Side-chain changes in a minibinder against an HTH arsR-type domain-containing protein

The starting design is a helical minibinder of 89 residues, modelled with its first three helices against a mostly helical surface of an HTH arsR-type domain-containing protein from Bacteroidota. All structures and outcomes here are computed: they describe the quality of a predicted interface, and no experiment supports them.

Target sequence, which may be one domain of the protein: MKKKNTDIFGALADPNRRKILMLLSAGILSVSALAEQFEVSRPAISKHIKVLEENNLVTVTDQGRERLCELQQQGFLELYDWIKFYDAFWNEKFNNLENYLNKDL

Starting binder sequence: SSSERRRFARKLREFIEYAEENLDNMSEEEALRAFIGAAVLAWFLGLMPYETLEAMIRAYEKAPKPQKKKLIRAILEFLRFPVEAAEEQ

Co-folded model of the target and the binder:
Amino acid sequence: MKKKNTDIFGALADPNRRKILMLLSAGILSVSALAEQFEVSRPAISKHIKVLEENNLVTVTDQGRERLCELQQQGFLELYDWIKFYDAFWNEKFNNLENYLNKDL
Amino acid sequence: SSSERRRFARKLREFIEYAEENLDNMSEEEALRAFIGAAVLAWFLGLMPYETLEAMIRAYEKAPKPQKKKLIRAILEFLRFPVEAAEEQ
């Protein structure tokens, strides 16, 4: 079984990946067009895109010889769900501790 | 839709307020994730330009360790303005 290290915060930690997201916020771009915007190799851009795709922040579609990249809303909804889960998680933990302490009274 | 955007903005504002109120009790990693999550979502919602997001992250990376939470507090306070405005639209 292969383990994947998917972490949306790890995906967002890299400035090149954030710039890719910014460029794609203006529209669909090929991998080649994205690579032209950076001073790193095309394989390095492809690796960044793969990380973004694994975290549902970008969709890659093959059309002929081109790989087209587009922002994927799902990754941002997952970040939003992390915020909702974080709030619910802390409220549940706080209530459980309070109930436990009150049992001794 | 605009009602979904307002509801998203309301939840983001509530999270920012929670993070501000609990910042002193957060670990450094928790505080960083709160900052990044709020800032990226604010950018995604169109509430601030990409350049501002990058400036915030760069400032955090350069800040001395004892000042990082102070910086996060200031960033969260700044984010409240555009988020509250979006919530009221």
């Amino acid at each position: 079984m292969k383990k994947k290290n998917t972490d949306i915060f790890g995906a967002l930690a890299d400035p090149n990946r954030r710039k890719i997201l910014m460029l794609l916020s203006a529209g669909i771009l090929s991998v080649s067009a994205l690579a032209e915007q950076f001073e790193v190799s095309r394989p390095a851009i492809s690796k960044h895109i793969k990380v973004l795709e694994e975290n549902n922040l970008v969709t890659v579609t093959d059309q002929g010889r081109e790989r087209l990249c587009e922002l994927q809303q799902q990754g941002f909804l997952e970040l939003y769900d992390w915020i909702k889960f974080y709030d619910a998680f802390w409220n549940e933990k706080f209530n459980n501790l309070e109930n436990y302490l009150n049992k001794d009274l | 839709s605009s009602s979904e955007r307002r509801r998203f903005a309301r939840k983001l504002r509530e999270f920012i307020e929670y993070a501000e109120e609990n910042l002193d009790n957060m670990s450094e990693e928790e505080a960083l994730r709160a900052f990044i999550g709020a800032a990226v979502l604010a950018w995604f919602l169109g509430l601030m330009p990409y350049e501002t997001l990058e400036a915030m992250i760069r400032a955090y990376e350069k800040a001395p360790k004892p000042q990082k939470k102070k910086l996060i507090r200031a960033i969260l306070e700044f984010l409240r303005f555009p988020v509250e405005a979006a919530e009221e639209q």

On binder helix 1, F8 and K11 rest on target Y80, F15 meets target I83 and Y86, and Y18 lies against target Y86 and W90. Helix 2 covers the hydrophobic middle of the site. Its I36 contacts target F9, V40 sits among target L12, F76 and L79, L41 meets target L79 and Y80, W43 spans target L21, M22, S25 and F76, and F44 leans on target F76. Binder R33 lies along target F9 and W82 and forms a salt bridge with target D7. On helix 3, binder Y50, E54 and I57 gather around target R18. Each variant is made from, and compared with, the best design so far, called the template.

1. R7→L is predicted to be neutral. Neither arginine nor leucine at this helix 1 position keeps a steady contact with the target, which probably explains why removing the charge matters so little. The starting design remains the template.

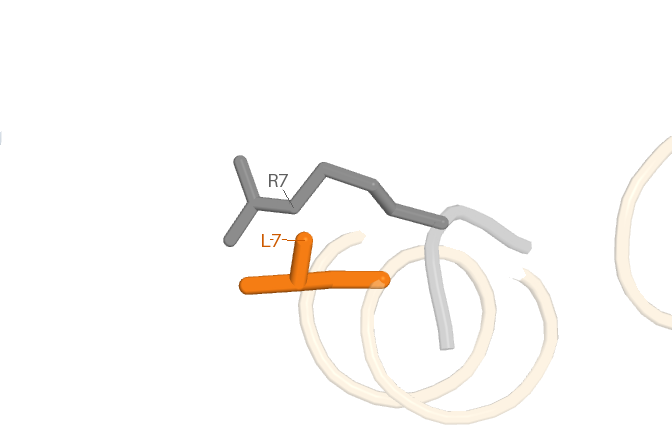
Binder R7→L, with the old side chain in gray and the new one in orange; target residues, blue in the close-ups, are too distant to appear here. These views use one predicted model apiece and draw its polar contacts as dashes; only those that persist from model to model count as bonds in the text.

2. With M26→F + R33→L + I36→T + F44→V, computed binding goes down sharply. In the template, binder loop residue M26 only grazes target Y86, whereas R33, I36 and F44 engage target D7, F9, W82 and F76. The variant cannot be placed reliably, so its contacts are unknown. Losing a salt bridge while thinning the hydrophobic face of helix 2 is a plausible cause, but no single change can be blamed, and the set is dropped.

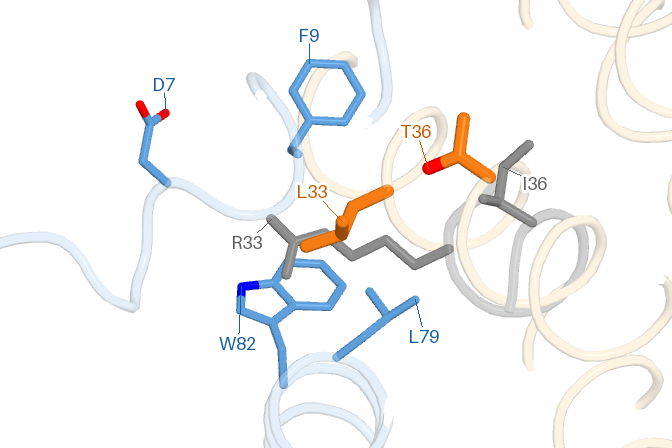
Binder R33→L and I36→T, with target D7, F9, L79 and W82.

3. F15→H + Y18→F + F44→V + E54→N is computed to be highly unfavorable. The original binder side chains touch all parts of the site: F15 and Y18 cover target I83, Y86 and W90, F44 meets target F76, and E54 pairs with target R18. No dependable arrangement emerges for the variant. A more polar ring at 15, a smaller side chain at 44 and the missing charge at 54 could each contribute. The template stands.

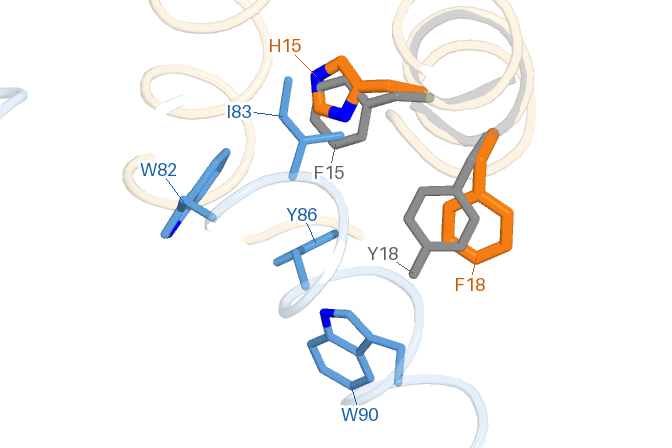
Binder Y18→F and F15→H, overlaid on the earlier pose beside target W82, I83, Y86 and W90.

4. E54→L alone is predicted to be strongly deleterious. Binder E54 both lies against target R18 and forms a salt bridge with it, and with leucine the binder's position becomes uncertain. Leucine offers nonpolar surface but cannot pair with a guanidinium group, which suggests that the charge matters here. E54 is retained.

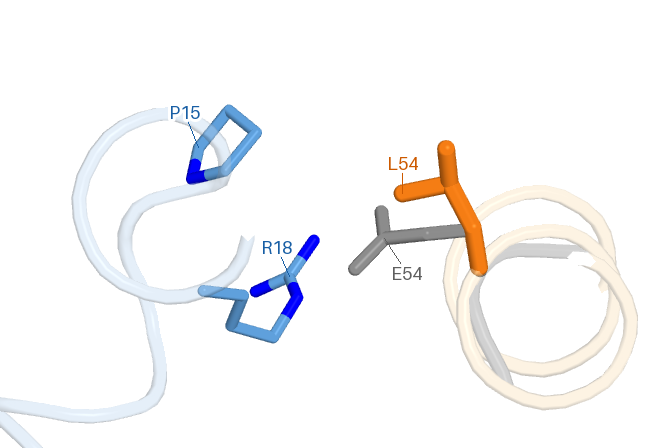
Binder E54→L, superimposed on the earlier pose with target P15 and R18.

5. F44→L sends computed binding far down. Binder F44 rests on the ring of target F76, while the leucine variant has no well-defined pose. Since leucine is also hydrophobic, the result implies that the reach or flat face of an aromatic ring is useful at this position. The change is discarded.

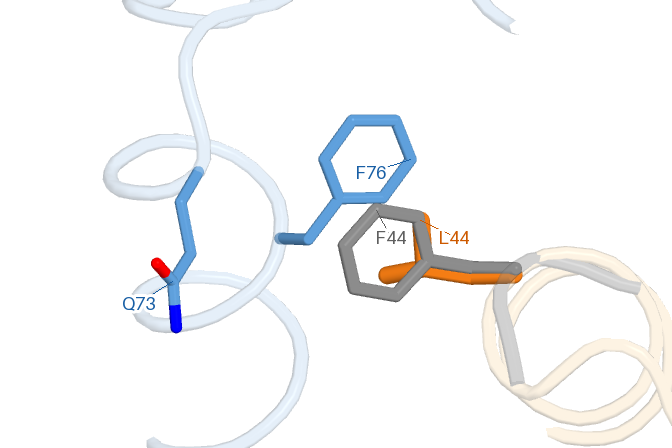
Binder F44→L, laid onto the earlier pose near target Q73 and F76.

6. I36→N is computed to be very unfavorable. Binder I36 lies against target F9, and its replacement leaves the complex without a trustworthy model. Asparagine is not much smaller, but its amide would likely give up hydrogen bonds to water and find no good substitute on a phenyl ring. The template keeps I36.

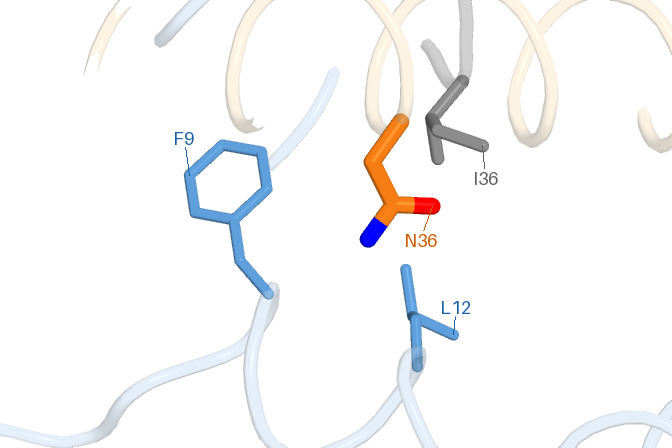
Binder I36→N, with target F9 and L12.

7. For Y50→L, the predicted effect is strongly deleterious. Binder Y50 stretches across target R18, K19 and M22 and makes a hydrogen bond to the backbone of K19. The variant finds no convincing placement and is not kept. Leucine lacks both the broad ring and the hydroxyl, and either loss could be responsible.

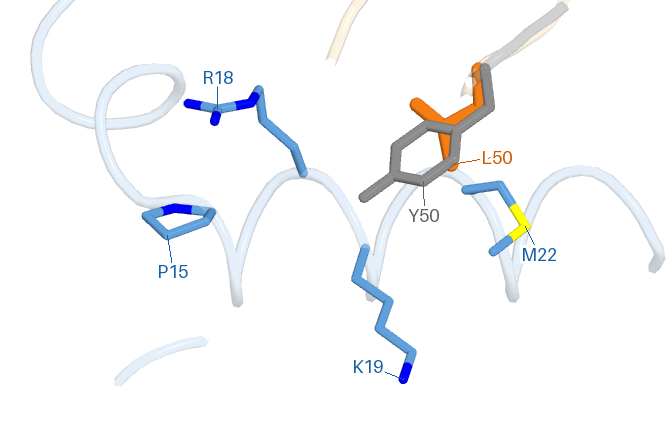
Binder Y50→L, overlaid on the earlier pose with target P15, R18, K19 and M22.

8. Computed binding also goes down steeply with Y50→E. Glutamate might seem suited to the positive charges of target R18 and K19, yet the binder again lacks a reliable pose. Together with the leucine result, this suggests that neither simple hydrophobicity nor opposite charge replaces the fit of tyrosine, which stays in the template.

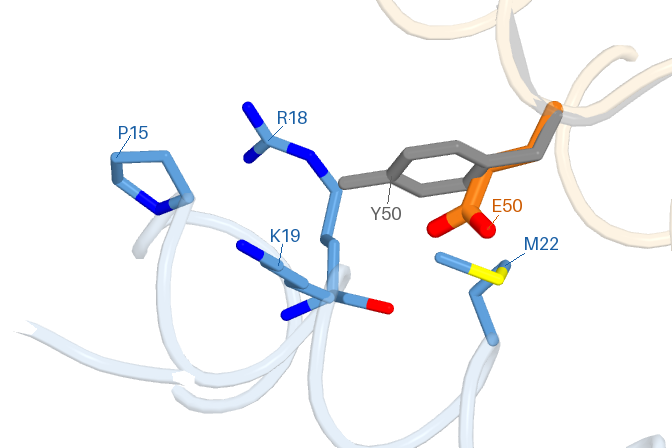
Binder Y50→E, overlaid on the earlier pose with target P15, R18, K19 and M22.

9. E54→D is predicted to be highly deleterious. Aspartate keeps the negative charge that pairs with target R18 but is one methylene shorter, and the variant's placement is uncertain. Charge alone therefore appears insufficient: in this template, the carboxylate probably also needs the reach of glutamate. The change is not adopted.

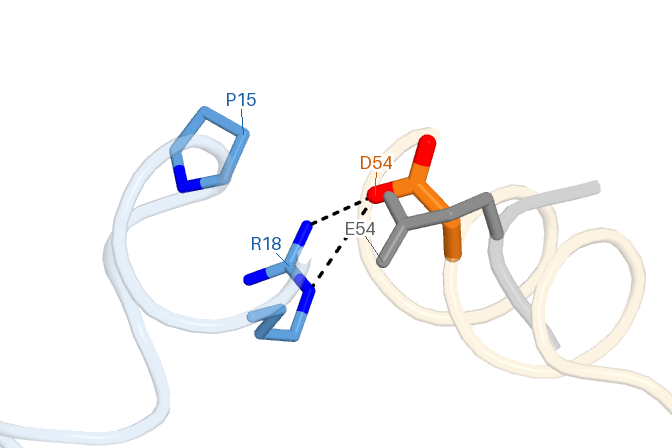
Binder E54→D, with target P15 and R18.

10. F8→L + F15→V + E54→S + I57→A brings a large fall in computed binding. Every change shortens a contacting side chain, with binder F8 and F15 facing target Y80, I83 and Y86, and binder E54 and I57 facing target R18. The resulting complex is too uncertain to interpret. Given the earlier results at position 54, serine there might be enough to explain the loss, but this variant does not separate the effects. The template is unchanged.

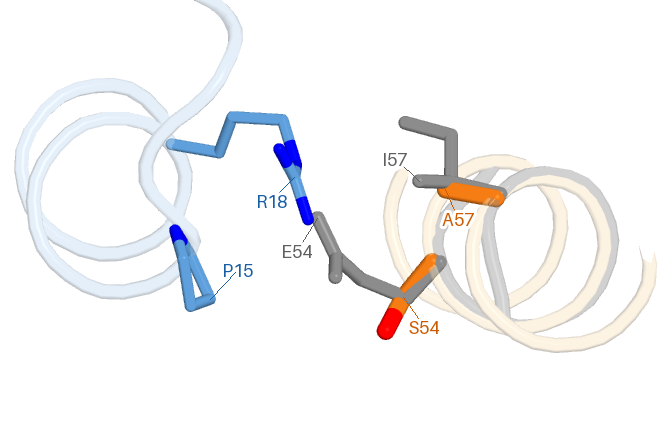
Binder E54→S and I57→A, superimposed on the earlier pose beside target P15 and R18.

11. With Y18→I, computed binding goes up by a large margin. Binder Y18 lies against target Y86 and W90, whereas I18 meets target I83 and D87, and the binder shifts on the target. Further along helix 1, binder E4 gains a hydrogen bond to target Q73, and binder F8 gains contact with target Q73 and L77. Binder E54 loses its close packing against target R18. The compact, branched isoleucine may let helix 1 settle in a way that the longer tyrosine prevents, spreading the benefit well beyond position 18. This variant becomes the template.

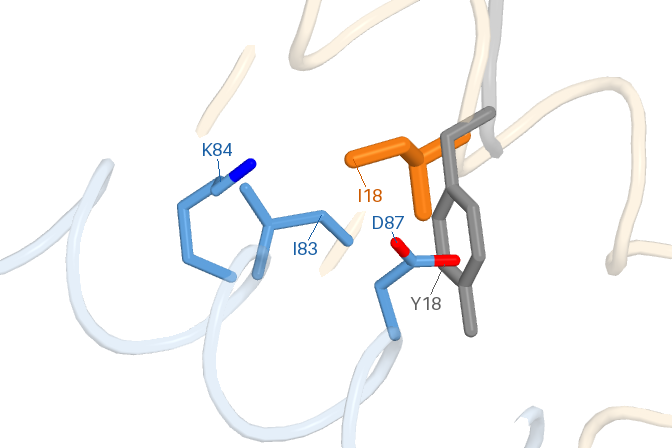
Binder Y18→I, with the old binder laid onto the new pose beside target I83, K84 and D87.

12. E14→R is predicted to be beneficial. In the current template, binder E14 on helix 1 makes a hydrogen bond to target Y80, while R14 forms a salt bridge with target D87. Elsewhere, the backbone of binder F8 gains a hydrogen bond to target Y80, binder L41 comes against that same tyrosine, and binder R33 regains its salt bridge with target D7. Binder E4, K11 and F15 lose contacts with target Q73, L77 and L79, respectively. A long, positive side chain within reach of an aspartate is the likeliest source of the net gain. R14 joins I18 in the template.

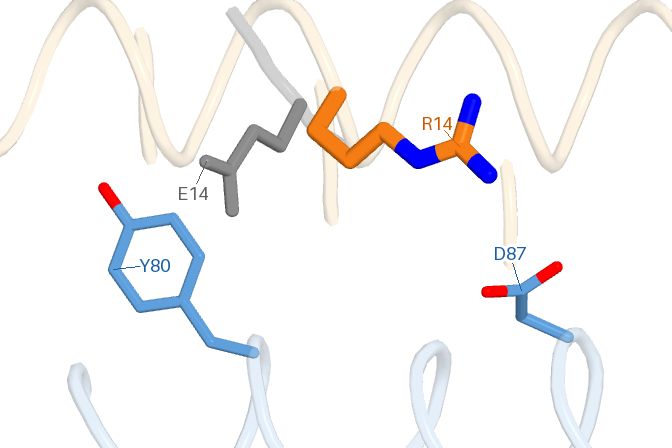
Binder E14→R, with target Y80 and D87.

13. V40→A is computed to be strongly unfavorable. Binder V40 fills the space among target L12, F76 and L79, which alanine only brushes, and the hydrogen bond from the binder F8 backbone to target Y80 disappears. Removing two methyl groups probably leaves a gap in the hydrophobic center of the interface. V40 is kept.

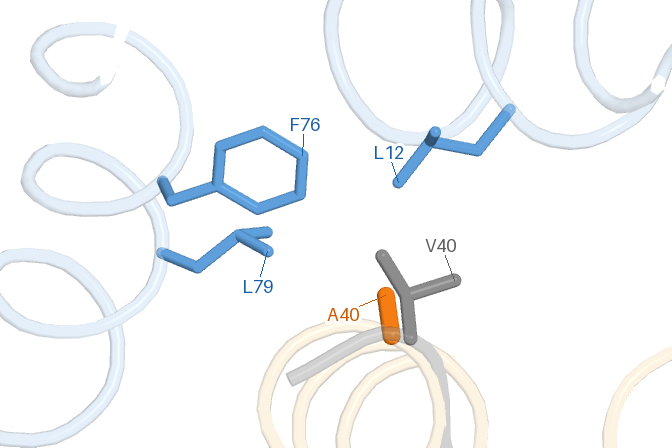
Binder V40→A, with target L12, F76 and L79.

14. G37→A lowers computed binding greatly. Binder G37 on helix 2 scarcely reaches target F9 and L79, while alanine presses against both and against target W82 and I83. Binder F8 gains contact with target Y80 and binder F15 trades target Y80 for Y86, but binder I18 loses target I83 and binder E30 loses target Y86. The added methyl group may act as a wedge where glycine allows a close approach, so more local contact need not mean a better fit. The template retains G37.

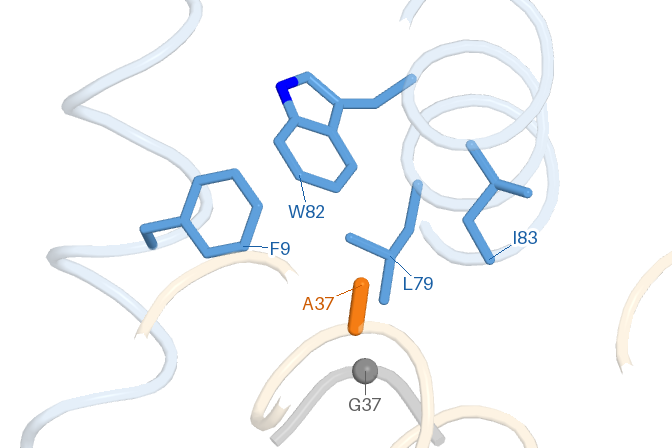
Binder G37→A, with target F9, L79, W82 and I83.

15. I18→G is predicted to be severely deleterious. The contacts of binder I18 with target I83 and D87 give way to a glancing approach to target W90. Binder F8 loses target L77 and its backbone hydrogen bond to target Y80, and binder F15 also parts from Y80. New packing of binder F8 and L41 against target Y80 and I83, respectively, does not compensate. The advantage of isoleucine over tyrosine thus seems to involve more than removing bulk: a medium-sized side chain fills the space, and glycine may also loosen the helix. I18 stays.

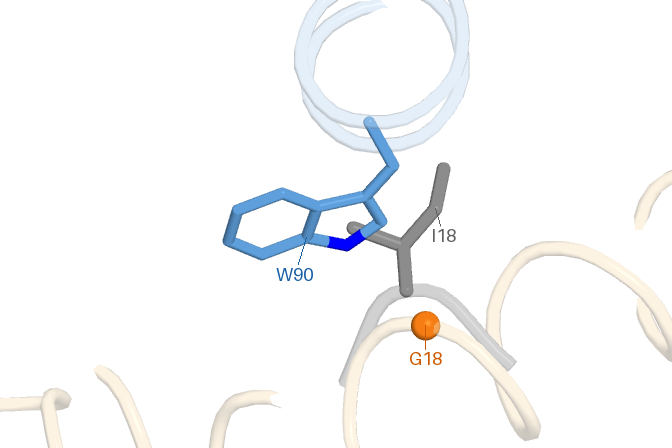
Binder I18→G, with the old binder laid onto the new pose near target W90.

16. For A34→R + G37→A + F44→V + L45→N, computed binding goes far down. On helix 2 of the template, A34 meets target W82 and F44 meets target Q73 and F76, while G37 skims target F9 and L79 and L45 skims target Y80. The variant has no credible placement. It includes G37→A, already unfavorable in the predictions on its own, and crowding at 34 or loss of the ring at 44 could add to the cost. None of the changes is carried forward.

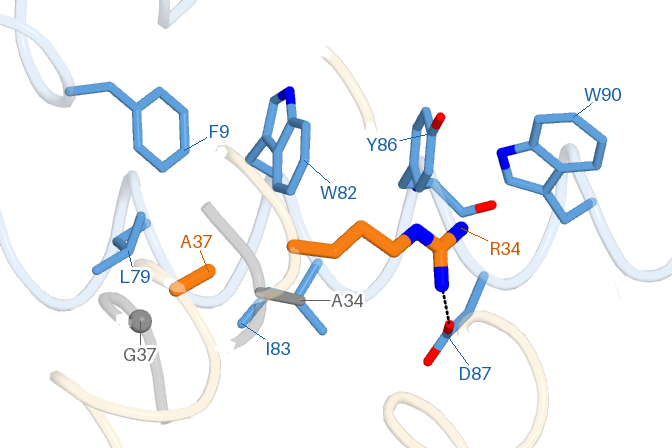
Binder G37→A and A34→R, with target residues including F9, L79, W82, I83 and Y86.

17. R7→E + E30→M + F44→Y + I57→F is computed to be favorable. Binder position 7 still has no lasting target contact, and the others keep their partners: M30 lies on target Y86, Y44 on target Q73 and F76, and F57 on target R18. Binder F15 regains target L79, while the F8 backbone and L41 lose their contacts with target Y80, and binder E21 comes close to the like charge of target D87. Methionine may suit a tyrosine ring better than glutamate does, Y44 preserves an aromatic face, and phenylalanine can interact well with arginine. The contacts do not reveal which change is responsible. All four enter the template.

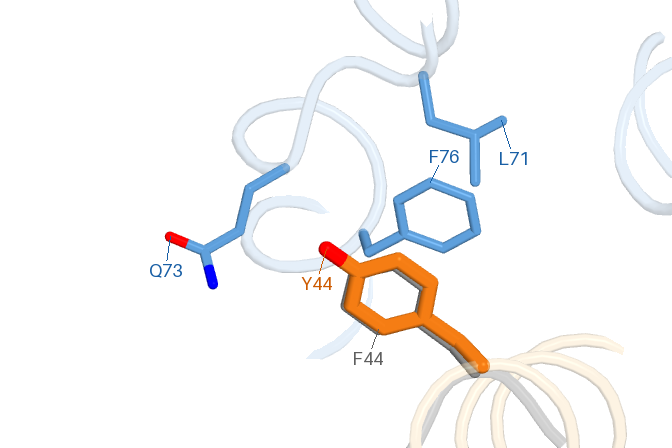
Binder F44→Y, with target L71, Q73 and F76.

18. Q67→G leaves computed binding about level. The position is on binder helix 4, where neither residue engages the target consistently, so the interface is presumably insensitive to it. The template keeps Q67.

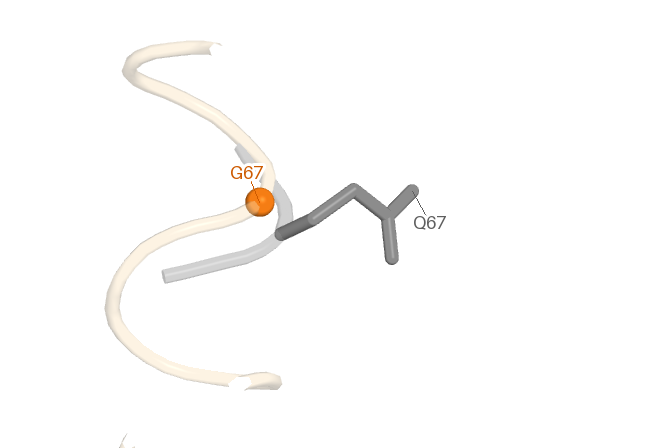
Binder Q67→G, with no target residue near enough to be drawn.

The best design overall is variant 17, which carries R7→E + E14→R + Y18→I + E30→M + F44→Y + I57→F. Its computed binding is far above that of the starting design, and its interface is predicted with confidence.

Final binder sequence: SSSERREFARKLRRFIEIAEENLDNMSEEMALRAFIGAAVLAWYLGLMPYETLEAMFRAYEKAPKPQKKKLIRAILEFLRFPVEAAEEQ

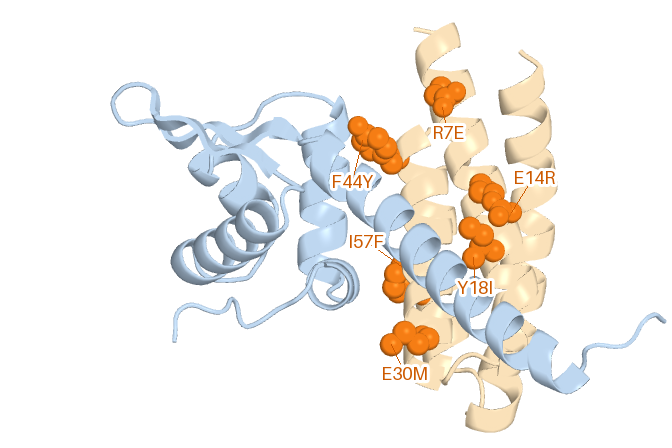
The whole final complex, with the target in pale blue, the binder in pale orange and the side chains that differ from the start as orange spheres.

The predictions favor a binder that fits a hydrophobic helix closely against target F9, L12, F76 and L79. On the binder, this means a nonpolar residue such as isoleucine at 36, glycine at 37, the bulk of valine at 40, and phenylalanine or tyrosine at 44. Binder F8, F15, R33, L41 and W43 extend this surface in the model, though none is tested alone. Around target R18, the preferred binder residues are tyrosine at 50 and glutamate at 54. Toward target I83 and D87, they are a compact isoleucine at 18 and a salt-bridging arginine at 14. Binder M30, Y44 and F57 are supported only as part of a combined change, and positions 7 and 67 appear to matter little.

The predictions argue against trimming binder positions 40 or 44, making 36 polar, adding even a methyl group at 37, exchanging Y50 for leucine or glutamate, shortening E54 or removing its charge, and leaving position 18 without a side chain.